# Swapping side chains on a minibinder for a MarR regulator

An arginine on one of the target's helices meets two binder helices at once, touching a valine and an isoleucine while pairing with an aspartate. It belongs to a MarR family DNA-binding transcriptional regulator from Bacillaceae, and its partner is an 84-residue minibinder. Every structure and outcome here comes from prediction, not measurement.

Target sequence: MTHNHTELFFLLKQVDLQLTQLFDDKLNISLTRYEIMRLLDHKKAVTQTYLQRKLMINQAAITRHVKVLEEKDLLTRMRNPDNNREVLVTVTPEGQALLSQCELSKATMMQQLFDNYTGEDIDFVIDFLTTLKRSSRQMLDQEEE

Starting binder: NERWDKLLDLYASFVDKYDYFMQYYKNQLSSEELERLQSLIQEADDLYDEVVKNKDLSDEEYDRIISAMKDTLSEQEEIIERYQ

Predicted starting complex, target first:
């Protein structure tokens, strides 16, 4: 019983690494930059703080990825008119086109990865990971006081 | 510009490897290794920013910056390989 938790933790780390590499190979864009663009596609514009929270990466990392995307003309940055201290980011038409191409490749990859699982299987894993994410966040917040 | 594209690809590769490695191994690094990796990403940022500020650089200036970026990536890889 106690060994299952250790093996689970190790597997989560290995799967994260391997899926990231697979995504990078198949889509010609890093998973992190793809996720940034996908979040922008669902919203008109977002703050870097929003991206930091949703992706759970630090502000310097977000800034570097946004810089790469901006220089590739896949997003633009602008000052938030409602708060001068905030930078808003939004996807460009070129970014939208890249996302559309990525969605076709992603659909094929997801079918290959999950062909042997039911929707109920996937829903269970989503609920499990969502609960783990919430519980671990609560524990981290308690340590910060 | 072929040189700009090469530099951007090197920088993006550096950033991606830095982010993946720090996510996985930050707590296993010695203080010296952590400080060195943080210095290397800052050096990469500085090289990148130099080109963004001065998009009219000569081919020779681009090649110097690209070579410097390759050197930072190589040193990052040497540290990362200790944990592979």
């Amino acid at each position: 019983m106690t060994h299952n938790h250790t093996e689970l933790f190790f597997l989560l780390k290995q799967v994260d690494l391997q899926l990231t590499q697979l995504f990078d190979d198949k889509l010609n864009i890093s998973l992190t930059r793809y996720e940034i663009m996908r979040l922008l596609d669902h919203k008109k514009a977002v703050t870097q703080t929003y991206l930091q929270r949703k992706l759970m990466i630090n502000q310097a990392a977000i800034t570097r990825h946004v810089k790469v995307l901006e220089e590739k003309d896949l997003l633009t940055r602008m000052r938030n008119p409602d708060n001068n201290r905030e930078v808003l980011v939004t996807v460009t038409p070129e970014g939208q086109a890249l996302l559309s191409q990525c969605e076709l490749s992603k659909a094929t990859m997801m079918q290959q990865l999950f062909d042997n699982y039911t929707g109920e299987d996937i829903d269970f894993v989503i609920d499990f990971l969502t609960t783990l994410k919430r519980s671990s966040r609560q524990m981290l917040d308690q340590e910060e006081e | 510009n072929e040189r700009w594209d090469k530099l951007l690809d090197l920088y993006a590769s550096f950033v991606d490897k830095y982010d993946y490695f720090m996510q996985y191994y930050k707590n296993q690094l010695s203080s010296e290794e952590l400080e060195r990796l943080q210095s290397l990403i800052q050096e990469a940022d500085d090289l990148y920013d130099e080109v963004v500020k001065n998009k009219d650089l000569s081919d020779e200036e681009y090649d110097r910056i690209i070579s410097a970026m390759k050197d930072t990536l190589s040193e990052q890889e040497e540290i990362i390989e200790r944990y592979q």

Each design is compared with the parent sequence, meaning the best binder so far. Swaps are always in the binder.

1. The W4Y/Y11E variant, set against the parent sequence, is predicted to be a far weaker binder. On the binder's first helix, W4 rests against target E71 and Y11 against target V68. The variant has no reliable docked structure. A glutamate beside that nonpolar valine is a plausible cost, though either swap could be responsible.

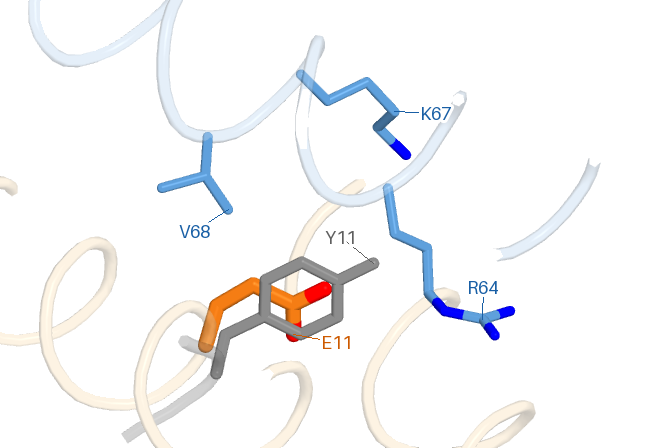
Y11E near target R64, K67 and V68, with the old side chain in gray, the new one in orange and target residues in blue. Throughout, dashed lines are the polar contacts of just the one model drawn; the text follows the consensus of the predictions, so the two can differ.

2. For A12R/Y48V, the prediction is much weaker binding than the parent sequence offers. Binder A12 touches target V68, while Y48, on the second helix, lies along target K67 and hydrogen-bonds to its backbone. No convincing complex emerges. Arginine may crowd a tight spot, and valine may lack tyrosine's reach.

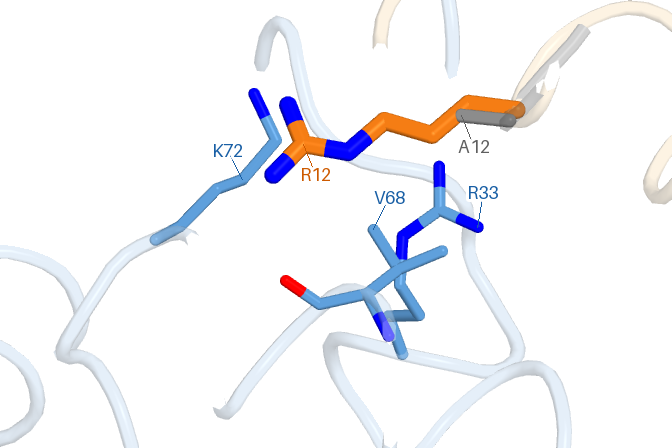
A12R laid onto the parent's pose, with target R33, V68 and K72.

3. The Y48Q variant shows far poorer predicted binding. Its placement is uncertain, but this lone swap shows that position 48 matters. Glutamine can still donate a hydrogen bond, so the likelier loss is the broad ring lying against target K67.

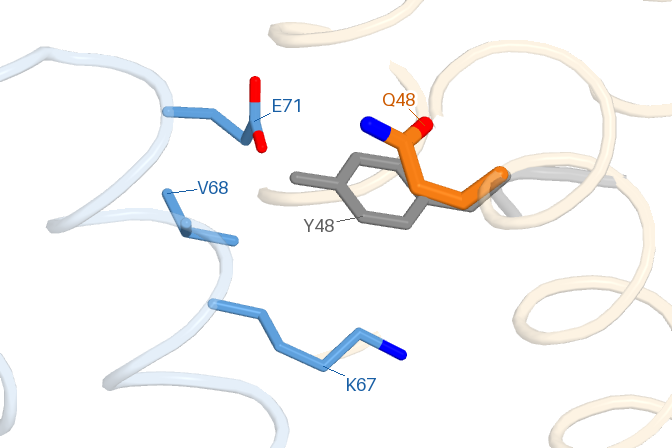
Y48Q laid onto the parent's pose, with target K67, V68 and E71.

4. Consider D9Q/A12R. Relative to the parent sequence, computed affinity is sharply lowered, and the binder finds no dependable position. Glutamine removes the charge that lets binder D9 form a salt bridge with target K72, while arginine adds a positive charge nearby. Both may suit this basic patch poorly.

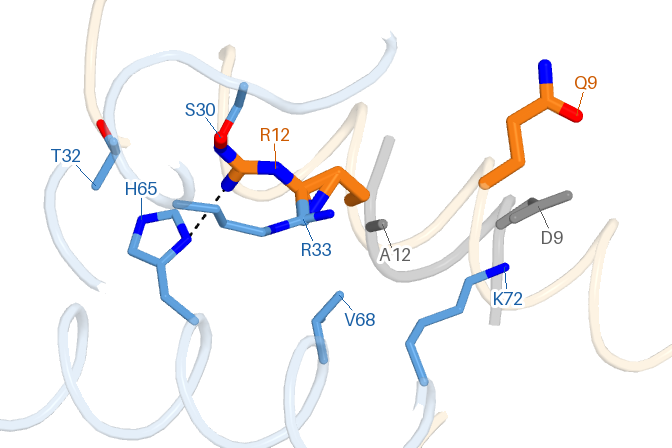
D9Q/A12R with target residues including R33, V68 and K72.

5. The model suggests that I41D/D45Q leaves affinity far lower than before. In the parent sequence, both second-helix residues press against target R64, and D45 also forms a salt bridge with it. Moving the acid one turn along the helix apparently cannot replace that arrangement, though there is no trustworthy structure to inspect.

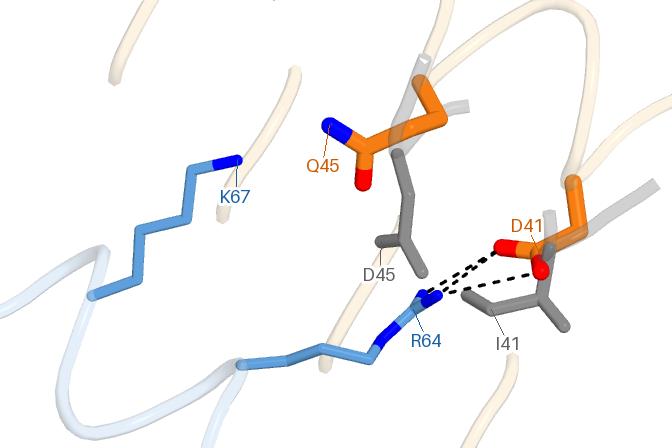
I41D/D45Q beside target R64 and K67.

6. The L8V/I41V variant, set against the parent sequence, is predicted to be a roughly equivalent binder. L8 touches target V68, E71 and K72, whereas the shorter V8 reaches only K72. Binder V41 still meets target R64. Elsewhere, binder Y48 gains target E71 and binder Y20 leaves target T20. Modest nonpolar trimming seems tolerated, but the parent stays.

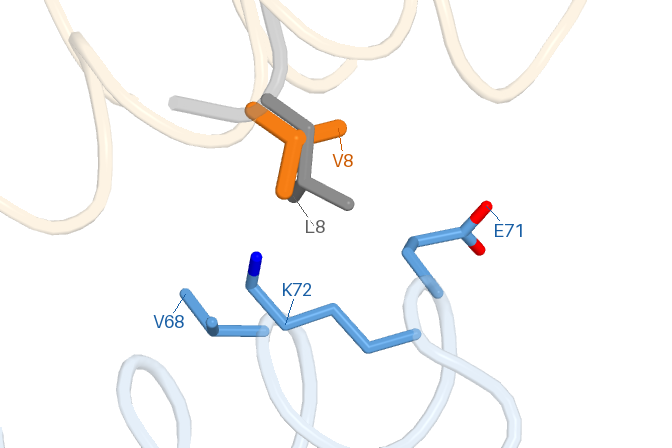
L8V with target V68, E71 and K72.

7. With Y20Q/Y24N, the binder is expected to hold the target less strongly than the parent sequence does. Late in the first helix, Y20 contacts target T20, and Y24 covers target K13 and L17. Smaller amides probably cover this surface less well, although the variant cannot be placed with confidence.

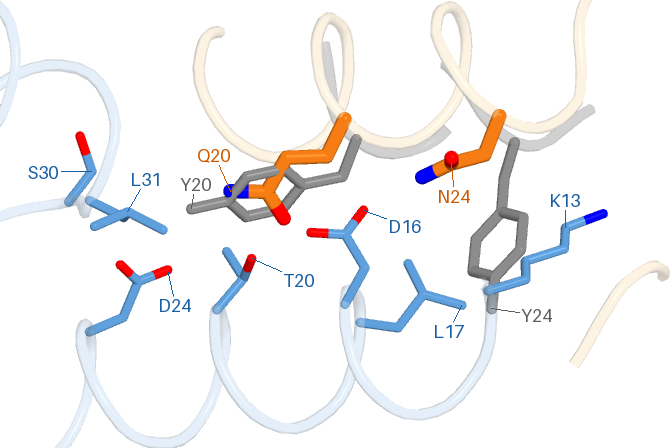
Y20Q/Y24N with target residues including K13, D16, L17 and T20.

8. The V15G/D19E variant shows essentially unchanged predicted binding. Glycine gives up most of V15's contact with target R64 and H65. Binder D19 hydrogen-bonds to H65, while the longer E19 instead touches target A61 and forms a salt bridge with R64. That arginine also gains packing from binder Y11 and loses it from D45. Gains and losses may cancel, and neither swap is kept.

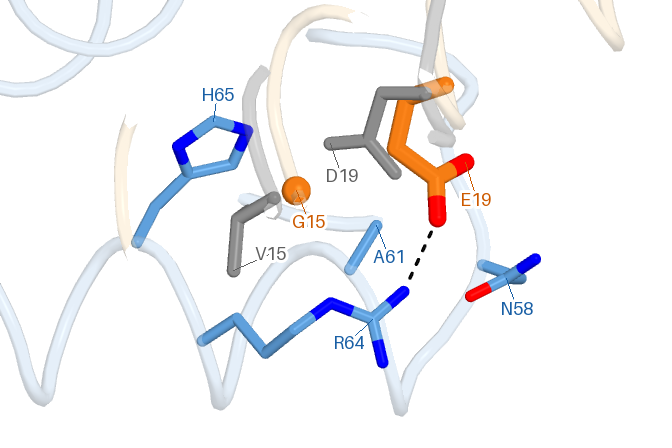
V15G/D19E with target N58, A61, R64 and H65.

9. Consider L8Q/V15Y. Modelled affinity falls far below that of the parent sequence, with no clear binding arrangement. Glutamine puts a polar group where leucine meets target V68, E71 and K72, and tyrosine may be too bulky for valine's place against target R64 and H65. Their effects cannot be separated.

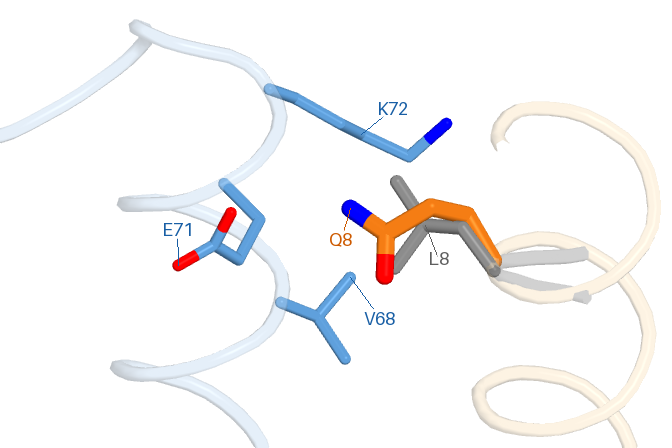
L8Q laid onto the parent's pose, with target V68, E71 and K72.

10. The model suggests that W4R/Y24H leaves affinity higher than before. Where W4 simply rests on target E71, R4 forms a salt bridge. H24 trades tyrosine's packing on target K13 and L17 for a hydrogen bond to target D16, which binder Y20 now bonds to as well. Binder L8 loses target V68 and K72. Giving the target's acids polar partners plausibly outweighs the lost packing, and both swaps enter the parent sequence.

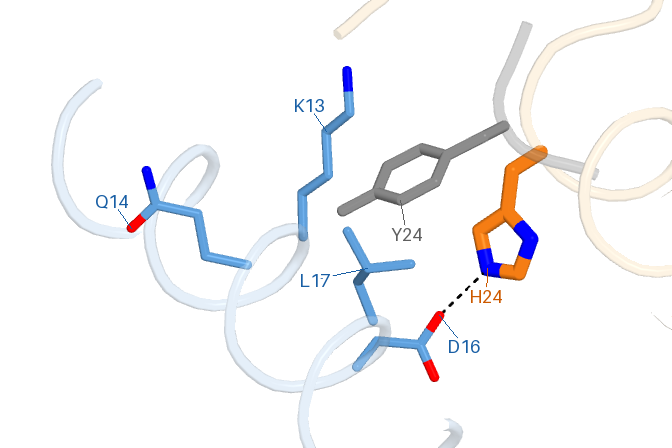
Y24H with target K13, Q14, D16 and L17.

11. The V15I variant, set against this new parent sequence, is a stronger predicted binder. Isoleucine touches target R64 and H65 just as valine does, while binder A12 eases away from target V68. These contacts do not explain the gain, though the extra carbon may fill the space more snugly. I15 is carried forward.

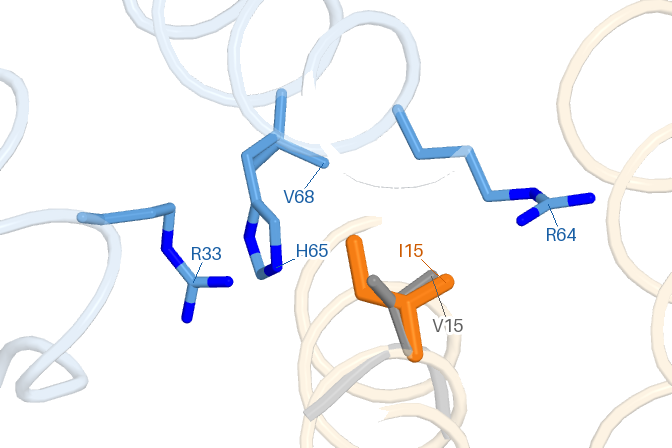
V15I with target R33, R64, H65 and V68.

12. For D45N, computed binding is weaker than that of the parent sequence. Asparagine is about the size of aspartate but uncharged, so it loses the salt bridge to target R64 and only grazes that residue. Binder D19 picks up a bridge to R64 and contact with target A61, and binder Y20 meets target T20. These apparently do not make up for the missing charge at 45.

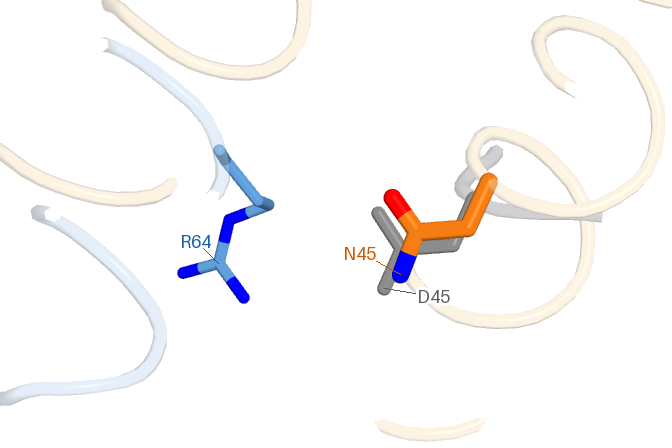
D45N beside target R64.

13. The A12L/D16S variant shows much poorer predicted binding. Leucine presses on target R33, V68 and K72, where alanine makes little contact. Serine gives up binder D16's salt bridge to target R33 and hydrogen bond to target S30, although it also removes a like charge near target D24. Some packing appears elsewhere, but binder H24 loses its bond to target D16, and binder D49 its bridge to target K67. Extra packing seems a poor trade for these polar links.

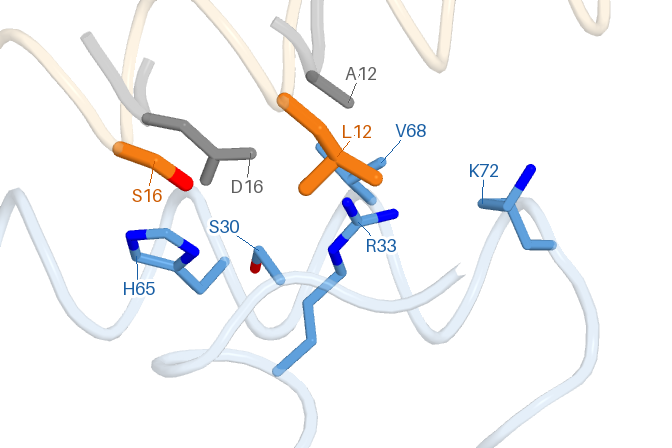
A12L/D16S with target S30, R33, H65, V68 and K72.

14. Consider A12R/D45A. Relative to the parent sequence, expected affinity is greatly lowered, and the docking is unreliable. Alanine at 45 cannot pair with target R64, and arginine at 12 brings bulk and positive charge toward target R33. Either could hurt.

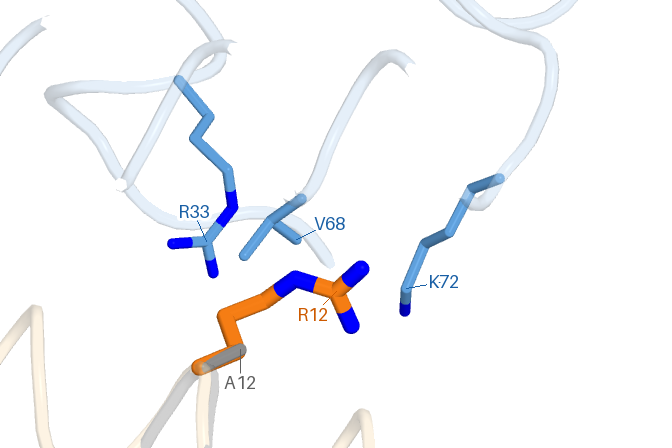
A12R overlaid on the parent's pose, near target R33, V68 and K72.

15. The model suggests that A12L/I41A leaves affinity much lower than before. L12 pushes against target R33 and V68, while A41 scarcely reaches target R64, which isoleucine supports. Binder D19 gains a bridge to R64, but binder D16 loses its hydrogen bond to target S30. The pair may add bulk where room is scarce and remove it where it is useful.

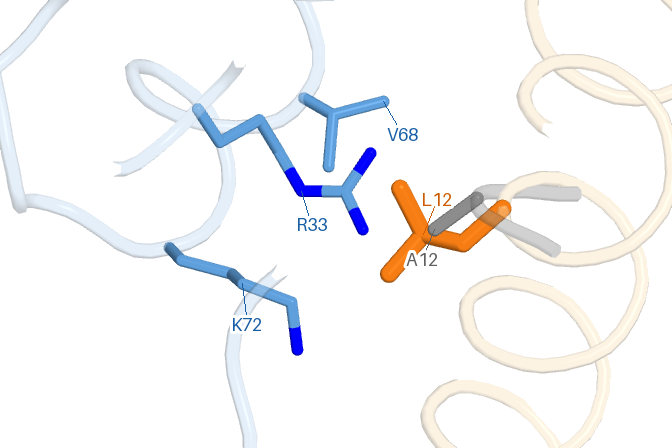
A12L with target R33, V68 and K72.

16. The L8I/Y48F variant, set against the parent sequence, is predicted to be a stronger binder. I8 keeps leucine's contact with target E71 and adds K72. F48 loses the hydrogen bond to target K67's backbone but spreads across target K67, V68 and E71, and binder A12 settles back onto V68. Read alongside Y48Q, this suggests the ring matters more than the hydroxyl, although neither swap is tested alone. Both join the parent sequence.

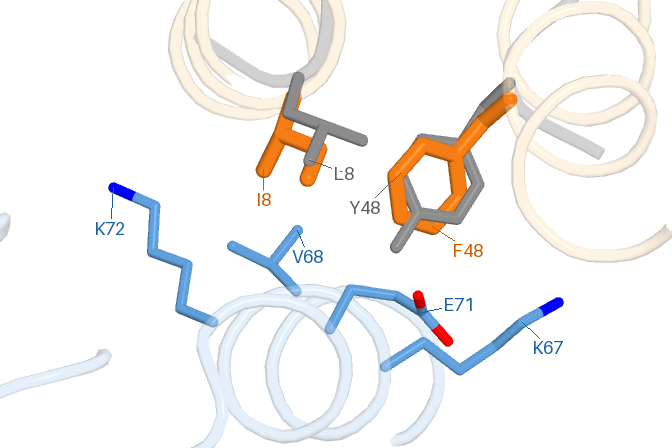
L8I/Y48F with target K67, V68, E71 and K72.

17. With I8L/A12D, modelled binding is far weaker than for the parent sequence. Leucine keeps isoleucine's contacts with target E71 and K72. D12 exchanges alanine's contact with target V68 for salt bridges to target R33 and K72. Those look favorable, so the contacts alone do not explain the drop. Stripping water from an aspartate in a tight spot may cost more than the bridges repay.

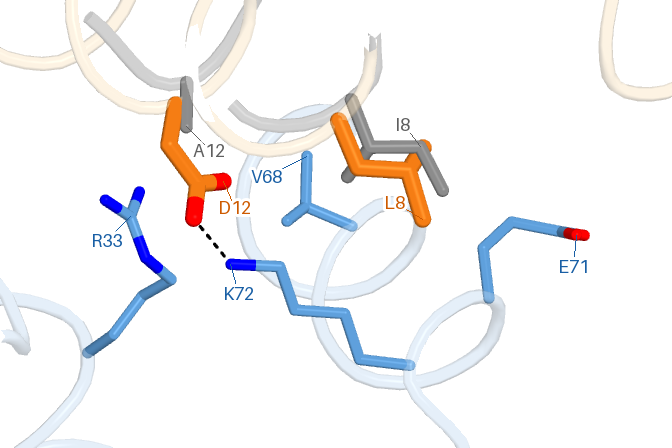
I8L/A12D with target R33, V68, E71 and K72.

18. The D16E/D49E variant shows poorer predicted binding. Both acids grow by one carbon. Binder E49 keeps the salt bridge to target K67, but E16 loses the bridge to target R33, resting on target S30 and staying near the like charge of target D24. That makes position 16 the likelier cause, and the parent stays.

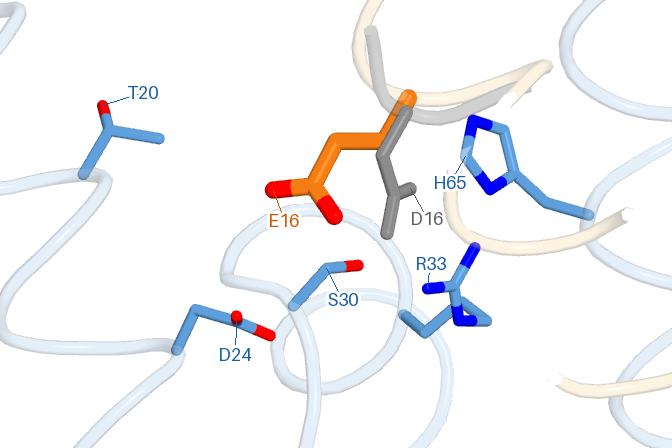
Binder D16E with target T20, D24, S30, R33 and H65.

The best overall is design 16, which carries W4R/L8I/V15I/Y24H/Y48F. It has a confidently modelled interface and is predicted to bind far better than the starting binder.

Final binder: NERRDKLIDLYASFIDKYDYFMQHYKNQLSSEELERLQSLIQEADDLFDEVVKNKDLSDEEYDRIISAMKDTLSEQEEIIERYQ

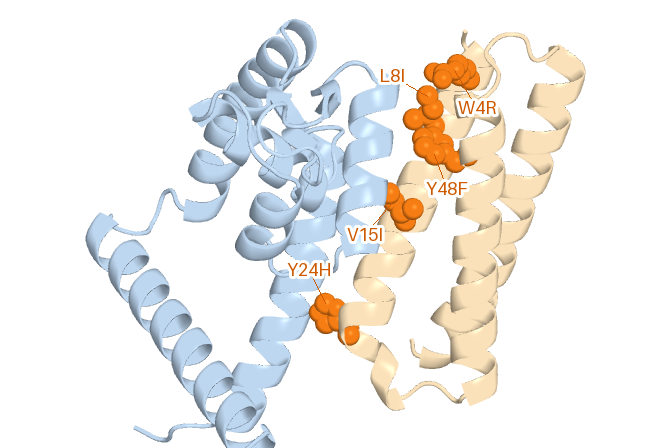
The final complex, with the target in pale blue, the binder in pale orange and side chains that differ from the start as orange spheres.

So what does this target want? The predictions favor well-fitted nonpolar side chains along the target helix from R64 to K72: isoleucine at binder positions 8 and 15, isoleucine or perhaps valine at 41, and aromatic rings at 11 and 48. Around these they favor complementary polar groups, with binder R4 facing target E71, H24 facing target D16, and aspartates at 9, 16, 45 and 49 facing target K72, R33, R64 and K67, respectively.

The clearest evidence, from single swaps, supports isoleucine at 15 and warns against losing the charge at 45 or the ring at 48. Paired swaps caution against polar replacements at 8, 11 and 41, a large ring at 15, and altering the aspartate at 16. Alanine looks safest at 12, because every design with arginine, leucine or aspartate there is predicted to bind far worse, though each also carries a second swap.